Editing a minibinder against a bacterial acylphosphatase

The target is a bacterial acylphosphatase: MSRIMARVSGIVQGVGFRYFVIRKATAYGLRGYVRNCFDGDVEVEAEGDKLMLEQLIEDLGRGPICAKVKNVETEWFDDEKGYRTFTLET

The starting design is a minibinder of 91 residues: MKQRIFYVPKEYKGLKYQVAPSFFKENGKPLMRVAVYAYNKDGSQTKVYESEPRDASKYYNKVQKDPNLPEKIVSKEVEEVIKKDAKKRLQ

Here is the predicted structure of the unmutated complex.
Amino acid sequence: MSRIMARVSGIVQGVGFRYFVIRKATAYGLRGYVRNCFDGDVEVEAEGDKLMLEQLIEDLGRGPICAKVKNVETEWFDDEKGYRTFTLET
Amino acid sequence: MKQRIFYVPKEYKGLKYQVAPSFFKENGKPLMRVAVYAYNKDGSQTKVYESEPRDASKYYNKVQKDPNLPEKIVSKEVEEVIKKDAKKRLQ
């Protein structure tokens, strides 16, 4: 089991991005959170199966239809923080 | 391990692509690779190319400061991939 912290940059707030992430992460059985950052980025922390985390990262690069993702920065960890669900944070 | 993936839209002969160079370190060595995705008619994407990792020592720190640099690094390689894929799709 693995964990990622991801930072998504571009036109990614106000376009349904957080709900897109929640839907994908929940479908993949991942746990963690998504939130909007003050600087306009979206932050995602997710833990679970490595192959599902890789798929989530790929989905972050696509985003929902109105998003324009410029880059995704990720950091991988070998541990889990123990999230029970995948939630929207403020 | 940290990874940074850039996304550069490209269009060729009416077909849409997304070019994704990525930069990371493996055992302390700066590396890069590039993936190319083609948009399907239904709006989904298909990965049509993914390179092997290669040395990025020259570029690793520079791509943080110049958002146009990742595309320049891979432009010739990507052009060939897109032309090949477009030939298949437009037949």

Every structure and every verdict on binding here comes from a computed prediction, not a measurement.

What does Met1Tyr, at the beginning of the binder's first strand, do to the starting design?

Prediction: The candidate ranks far lower. Met1 lies against the target's Trp76 and shares a backbone hydrogen bond with it. With tyrosine, the binder cannot be placed reliably, so there are no new contacts to compare. A rigid ring may fit less well here than a flexible chain. The starting design remains the running best.

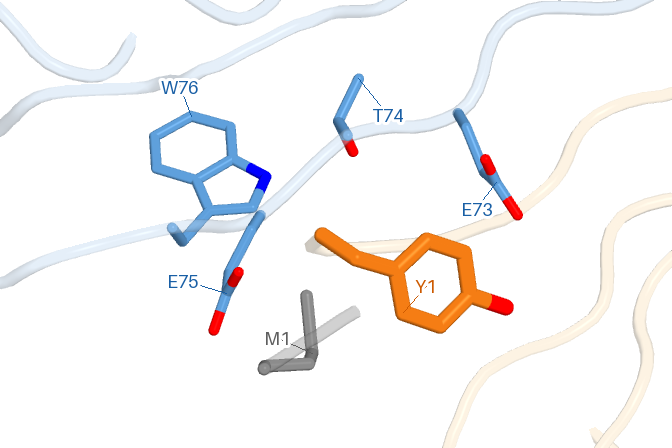
Met1Tyr is overlaid on the earlier pose, with the old side chain gray, the new one orange, and target residues Glu73, Thr74, Glu75 and Trp76 blue. Here and below, any dashes link polar atoms that lie close in one sampled model; the text goes by what most predictions agree on, which may be fewer bonds.

How does the design fare with Met1Arg/Gln45Arg, which puts arginines in the first and fourth strands?

Prediction: It is expected to be a stronger binder and becomes the running best. Gln45 only rests against the target's Arg62. Arg45 keeps that contact, despite the like charges, and adds a salt bridge to the target's Glu58 and a hydrogen bond to its backbone. The binder's Gln18 also gains a hydrogen bond to the backbone of target Gly61. Arg1 only grazes the target in this model, so position 45 seems the likelier source of the gain, but neither edit is tested alone.

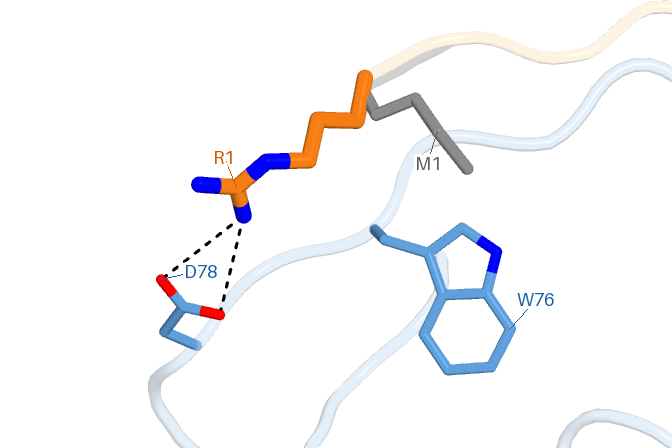
Met1Arg is shown with target residues Trp76 and Asp78.

What happens when Arg45Ile puts a branched hydrocarbon in the fourth strand?

Prediction: This candidate ranks lower than the running best, and Arg45 stays. Isoleucine still leans on the target's Arg62 but can form neither the salt bridge nor the hydrogen bond with Glu58. The binder's Arg4 picks up packing and a salt bridge with target Glu73, which apparently does not cover the loss.

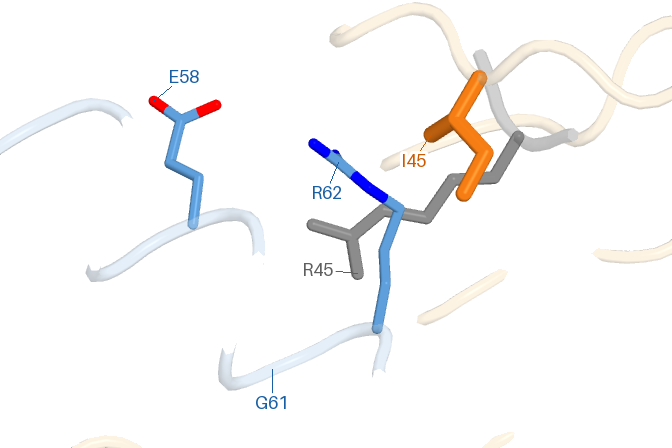
Arg45Ile appears beside the target's Glu58, Gly61 and Arg62.

What is the effect of Tyr37Glu in the third strand?

Prediction: The design is predicted to bind more weakly, and the edit is dropped. Tyr37 hydrogen-bonds to the target's Glu58, whereas Glu37 forms a salt bridge with the target's Arg62. Elsewhere in the binder, Lys47 loses its salt bridge to Glu58, and Arg45 and Gln18 lose their hydrogen bonds to the target's backbone. An added acid near Glu58 probably unsettles the surrounding polar network.

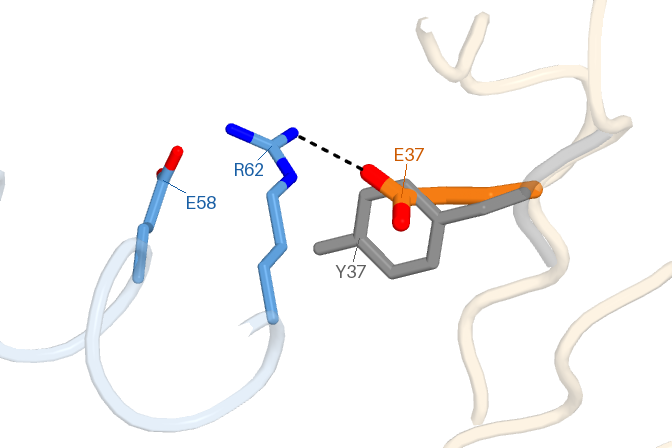
Tyr37Glu is drawn with Glu58 and Arg62 of the target.

How does Arg45Trp, with its large aromatic ring, compare with the running best?

Prediction: It ranks far lower and is set aside. No dependable model of the complex emerges. Tryptophan lacks the charge that pairs Arg45 with the target's Glu58, and its bulk may be hard to accommodate beside Arg62, though both explanations are inferences from chemistry.

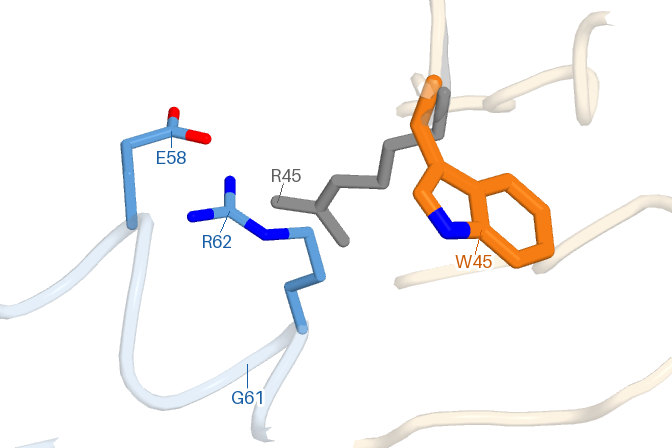
Arg45Trp is superimposed on the earlier pose near target residues Glu58, Gly61 and Arg62.

What if Tyr37Arg gives the third strand a positive charge?

Prediction: A weaker binder is expected, so Tyr37 stays. Arg37 replaces the tyrosine's hydrogen bond to target Glu58 with a salt bridge, but the binder's Lys47 loses its own bridge to that residue. With Arg45 and Lys47 already attending to Glu58, another positive side chain seems to compete for the same partner.

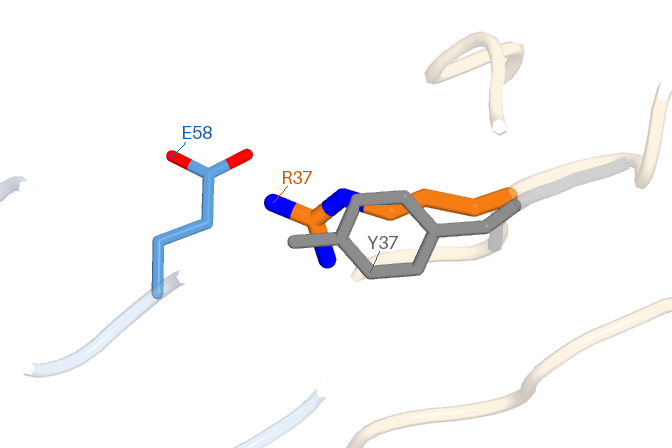
Tyr37Arg is shown next to the target's Glu58.

Where does Lys2Asn, in the first strand, leave the design?

Prediction: The candidate ranks far lower, and the lysine is retained. Lys2 lies along the target's Glu75, while the asparagine variant has no trustworthy placement on the target. Asparagine is shorter, uncharged and generally less suited to strands, any of which could matter here.

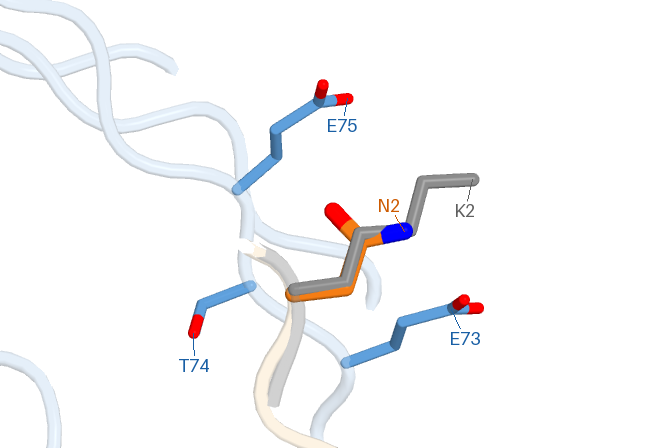
Lys2Asn is laid over the earlier pose with target residues Glu73, Thr74 and Glu75.

What comes of Arg1Lys/Ile5Met, a pair of edits in the first strand?

Prediction: Binding is predicted to be weaker, and neither edit is kept. Lys1 settles against the target's Trp76, which Arg1 only brushes. Met5 preserves the backbone hydrogen bond with target Val72 and also reaches Ile57. These added contacts do not explain the decline, and it cannot be assigned to either edit alone.

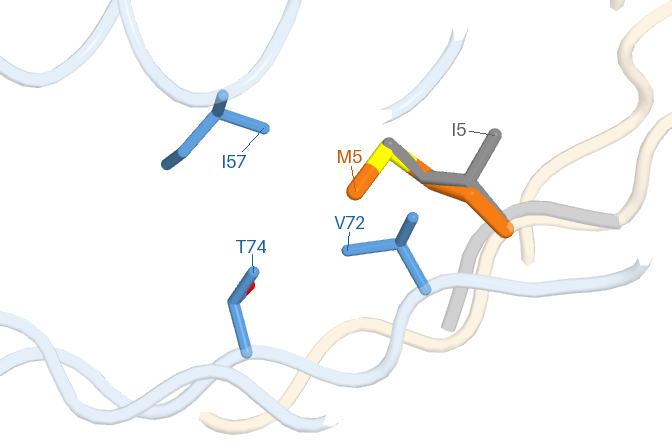
Ile5Met appears with the target's Ile57, Val72 and Thr74.

How does Gln3Arg/Arg45His, spanning the first and fourth strands, turn out?

Prediction: It ranks lower, leaving the running best unchanged. Arg3 makes the same backbone hydrogen bond with target Thr74 as Gln3. His45 still touches the target's Arg62 but gives up the links to Glu58. That loss is a plausible cause, as with isoleucine, although the edit at position 3 may contribute.

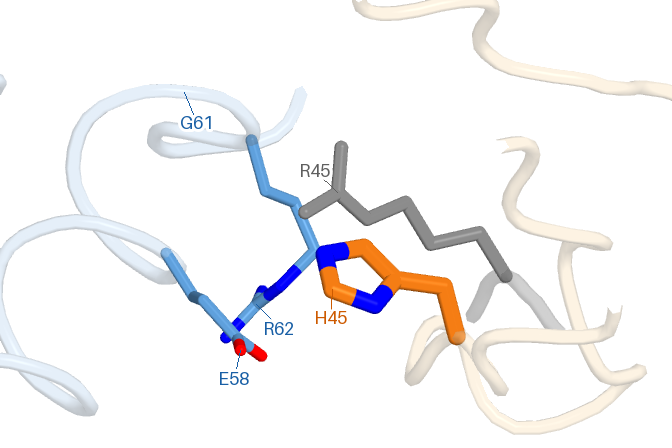
Arg45His is drawn alongside target residues Glu58, Gly61 and Arg62.

What follows when Gln3Asn shortens a first-strand side chain by one carbon?

Prediction: The candidate is expected to be a far weaker binder and is discarded. Gln3 pairs with the target's Thr74 through its backbone, and the variant yields no reliable bound structure. Since arginine preserves this bond, the trouble may lie in asparagine's low preference for strand geometry.

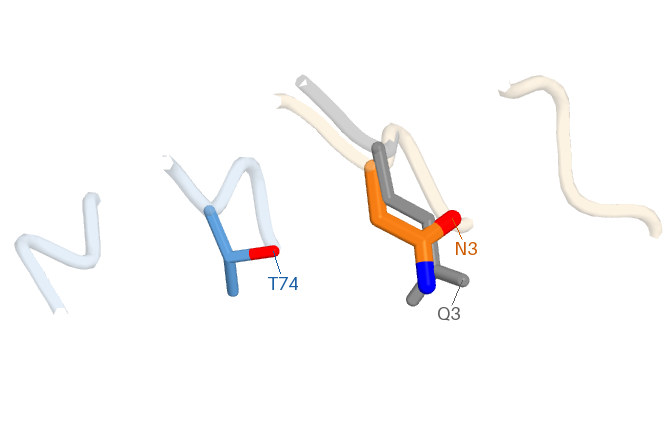
Gln3Asn is overlaid on the earlier pose beside the target's Thr74.

What does Pro21Val do in the second strand?

Prediction: The design is predicted to bind more tightly and becomes the running best. Neither residue has a lasting contact with the target, so the effect appears indirect. The binder's Arg4 gains packing and a salt bridge with target Glu73, and the backbone of Ile5 gains a hydrogen bond to target Asn71, while binder Tyr7 loses touch with Asn71. Valine favors strands and restores the backbone NH that proline lacks, which may make the binder's sheet more regular.

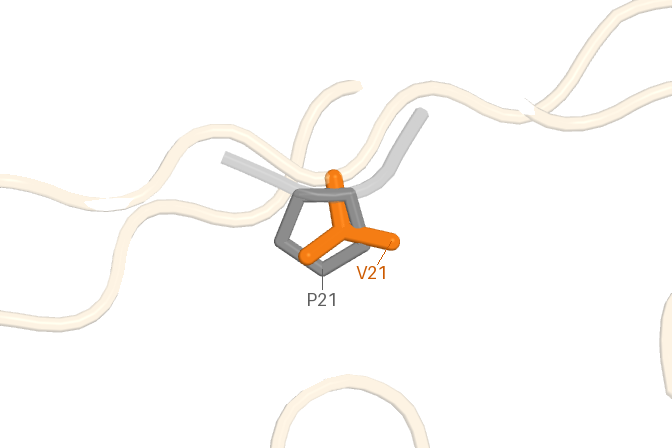
Pro21Val is shown with no target residue near enough to draw.

How does the first strand respond to Phe6Leu?

Prediction: This candidate ranks lower, so Phe6 stays. Phenylalanine only skims the target's Lys70 and Asn71. Leucine sits more closely against Asn71, but the hydrogen bond from the binder's Ile5 backbone to that residue disappears. The closer packing may come at the expense of a more useful polar contact.

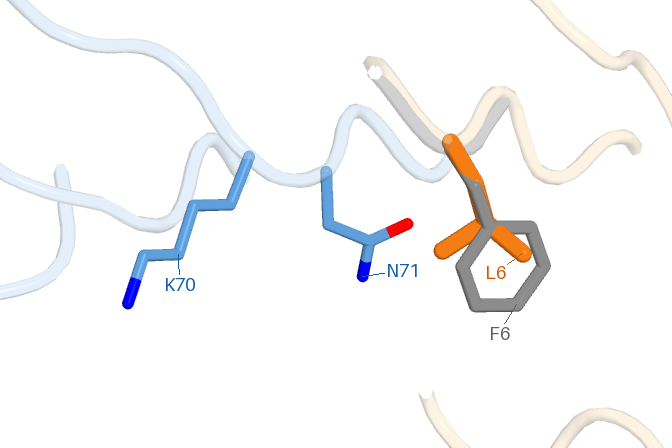
Phe6Leu appears near Lys70 and Asn71 of the target.

What is the outcome of Arg45Leu in the fourth strand?

Prediction: Far weaker binding is predicted, and the edit is rejected. In the running best, Arg45 rests on the target's Arg62 and hydrogen-bonds to the backbone of Glu58. A leucine side chain cannot make that bond, and the variant's position on the target is uncertain. Isoleucine cannot make it either, so the contacts leave the steeper fall with leucine unexplained.

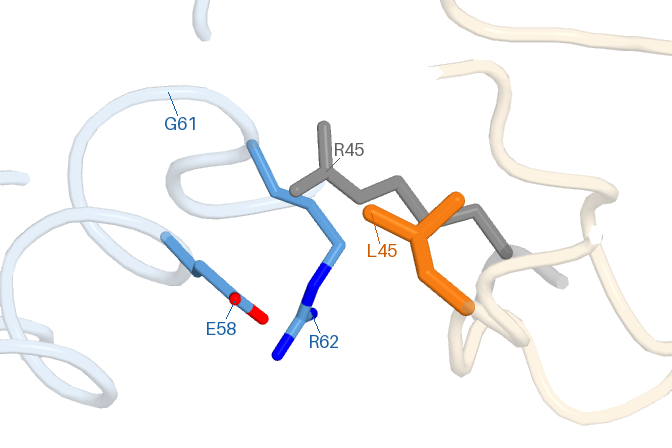
Arg45Leu is superimposed on the earlier pose with the target's Glu58, Gly61 and Arg62.

What happens when Arg4Ser puts a small polar residue in the first strand?

Prediction: The candidate ranks higher and takes over as the running best. Arg4 lies against the target's Glu73 and forms a salt bridge with it, whereas Ser4 hydrogen-bonds to both Asn71 and Glu73. The binder's Phe6 now nestles against Asn71, and its Gln64 gains a hydrogen bond to Glu73. A short hydroxyl side chain may fit this spot more closely while leaving room for its neighbors.

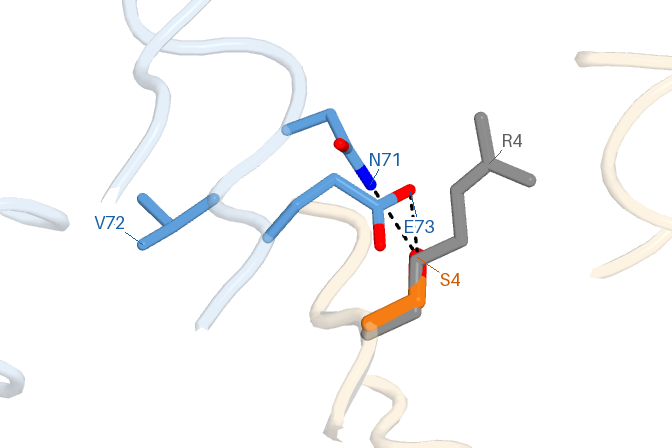
Arg4Ser is shown with target residues Asn71, Val72 and Glu73.

How does Gln64Arg, in the binder's first helix, affect the ranking?

Prediction: It ranks about the same, and the running best keeps Gln64. The hydrogen bond to the target's Glu73 becomes a salt bridge. The extra attraction may be offset by the cost of ordering a long side chain and drawing its charge away from water.

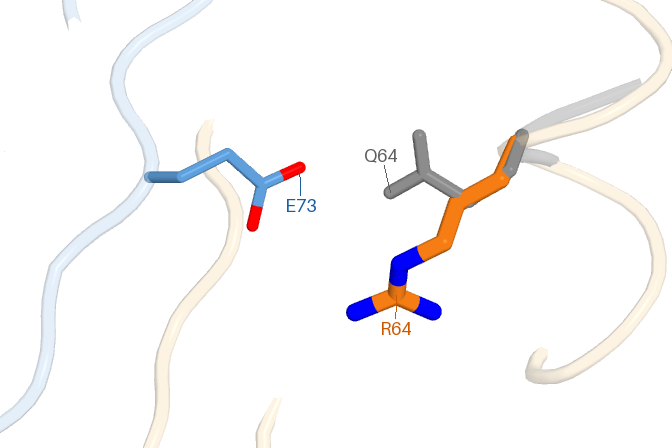
Gln64Arg is drawn beside the target's Glu73.

What results from Arg1Asn/Tyr7Phe, both in the first strand?

Prediction: The design is expected to be a weaker binder, and both edits are dropped. By this stage Arg1 lies against the target's Trp76 and pairs with its backbone. Asn1 does the same and adds a further hydrogen bond to that backbone. Phe7 keeps the tyrosine's contacts with target Gly61, Val69, Lys70 and Val72 and also touches Asn71. The binder's Gln64, however, loses its hydrogen bond to Glu73. That loss or the missing tyrosine hydroxyl could matter, but the effects of the two edits cannot be separated.

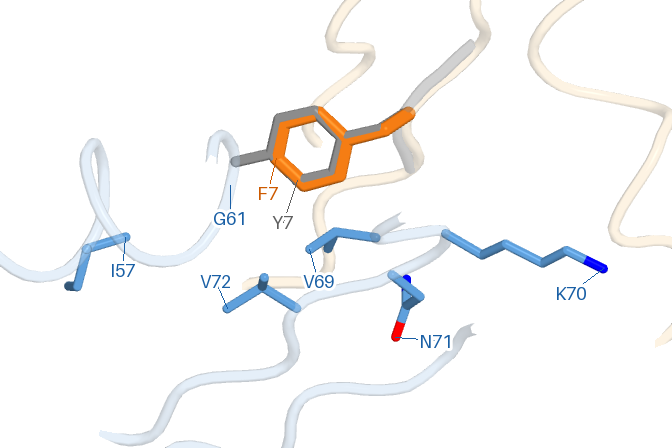
Tyr7Phe appears among the target's Ile57, Gly61, Val69, Lys70, Asn71 and Val72.

Which design ranks highest overall?

The design carrying Met1Arg/Arg4Ser/Pro21Val/Gln45Arg ranks far higher than the start, and its interface is predicted with confidence. Its sequence is: RKQSIFYVPKEYKGLKYQVAVSFFKENGKPLMRVAVYAYNKDGSRTKVYESEPRDASKYYNKVQKDPNLPEKIVSKEVEEVIKKDAKKRLQ

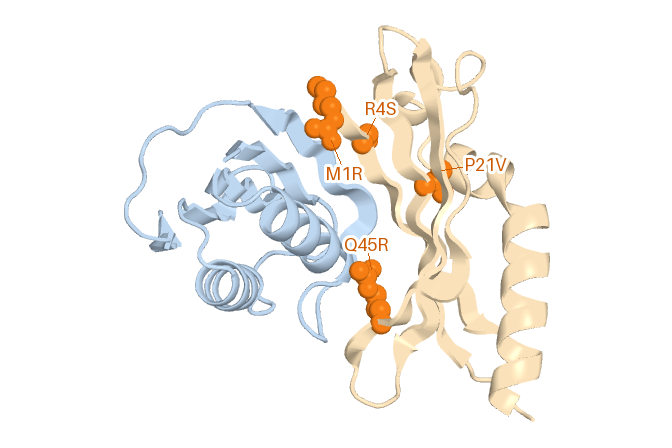
The whole final complex shows the target in pale blue and the binder in pale orange, with side chains that differ from the start as orange spheres.

What does this target want from a binder?

The predictions favor a strand that pairs with the target's own, with binder positions 1, 3, 5 and 7 bonding through the backbone to Trp76, Thr74, Val72 and Lys70. Along it they favor Lys2 against target Glu75, a small polar serine at position 4 reaching Asn71 and Glu73, and phenylalanine over leucine at position 6. Arg1, Ile5 and the broadly packed Tyr7 belong to the best design, although they are tested only in paired edits. Away from the interface, valine is preferred to proline at position 21.

At the target's helix, the predictions favor arginine at binder position 45, long enough to lie on Arg62 while hydrogen-bonding to the backbone of Glu58. The binder's Lys47 supplies a positive partner for Glu58 and its Gln18 bonds to the backbone of Gly61. Against target Glu73, glutamine and arginine do about equally well at position 64.

The predictions disfavor tyrosine at position 1, asparagine at 2 or 3, either charge in place of Tyr37, and hydrophobic side chains at 45. An added salt bridge is no guarantee of tighter predicted binding, especially when it displaces contacts that neighboring residues already make.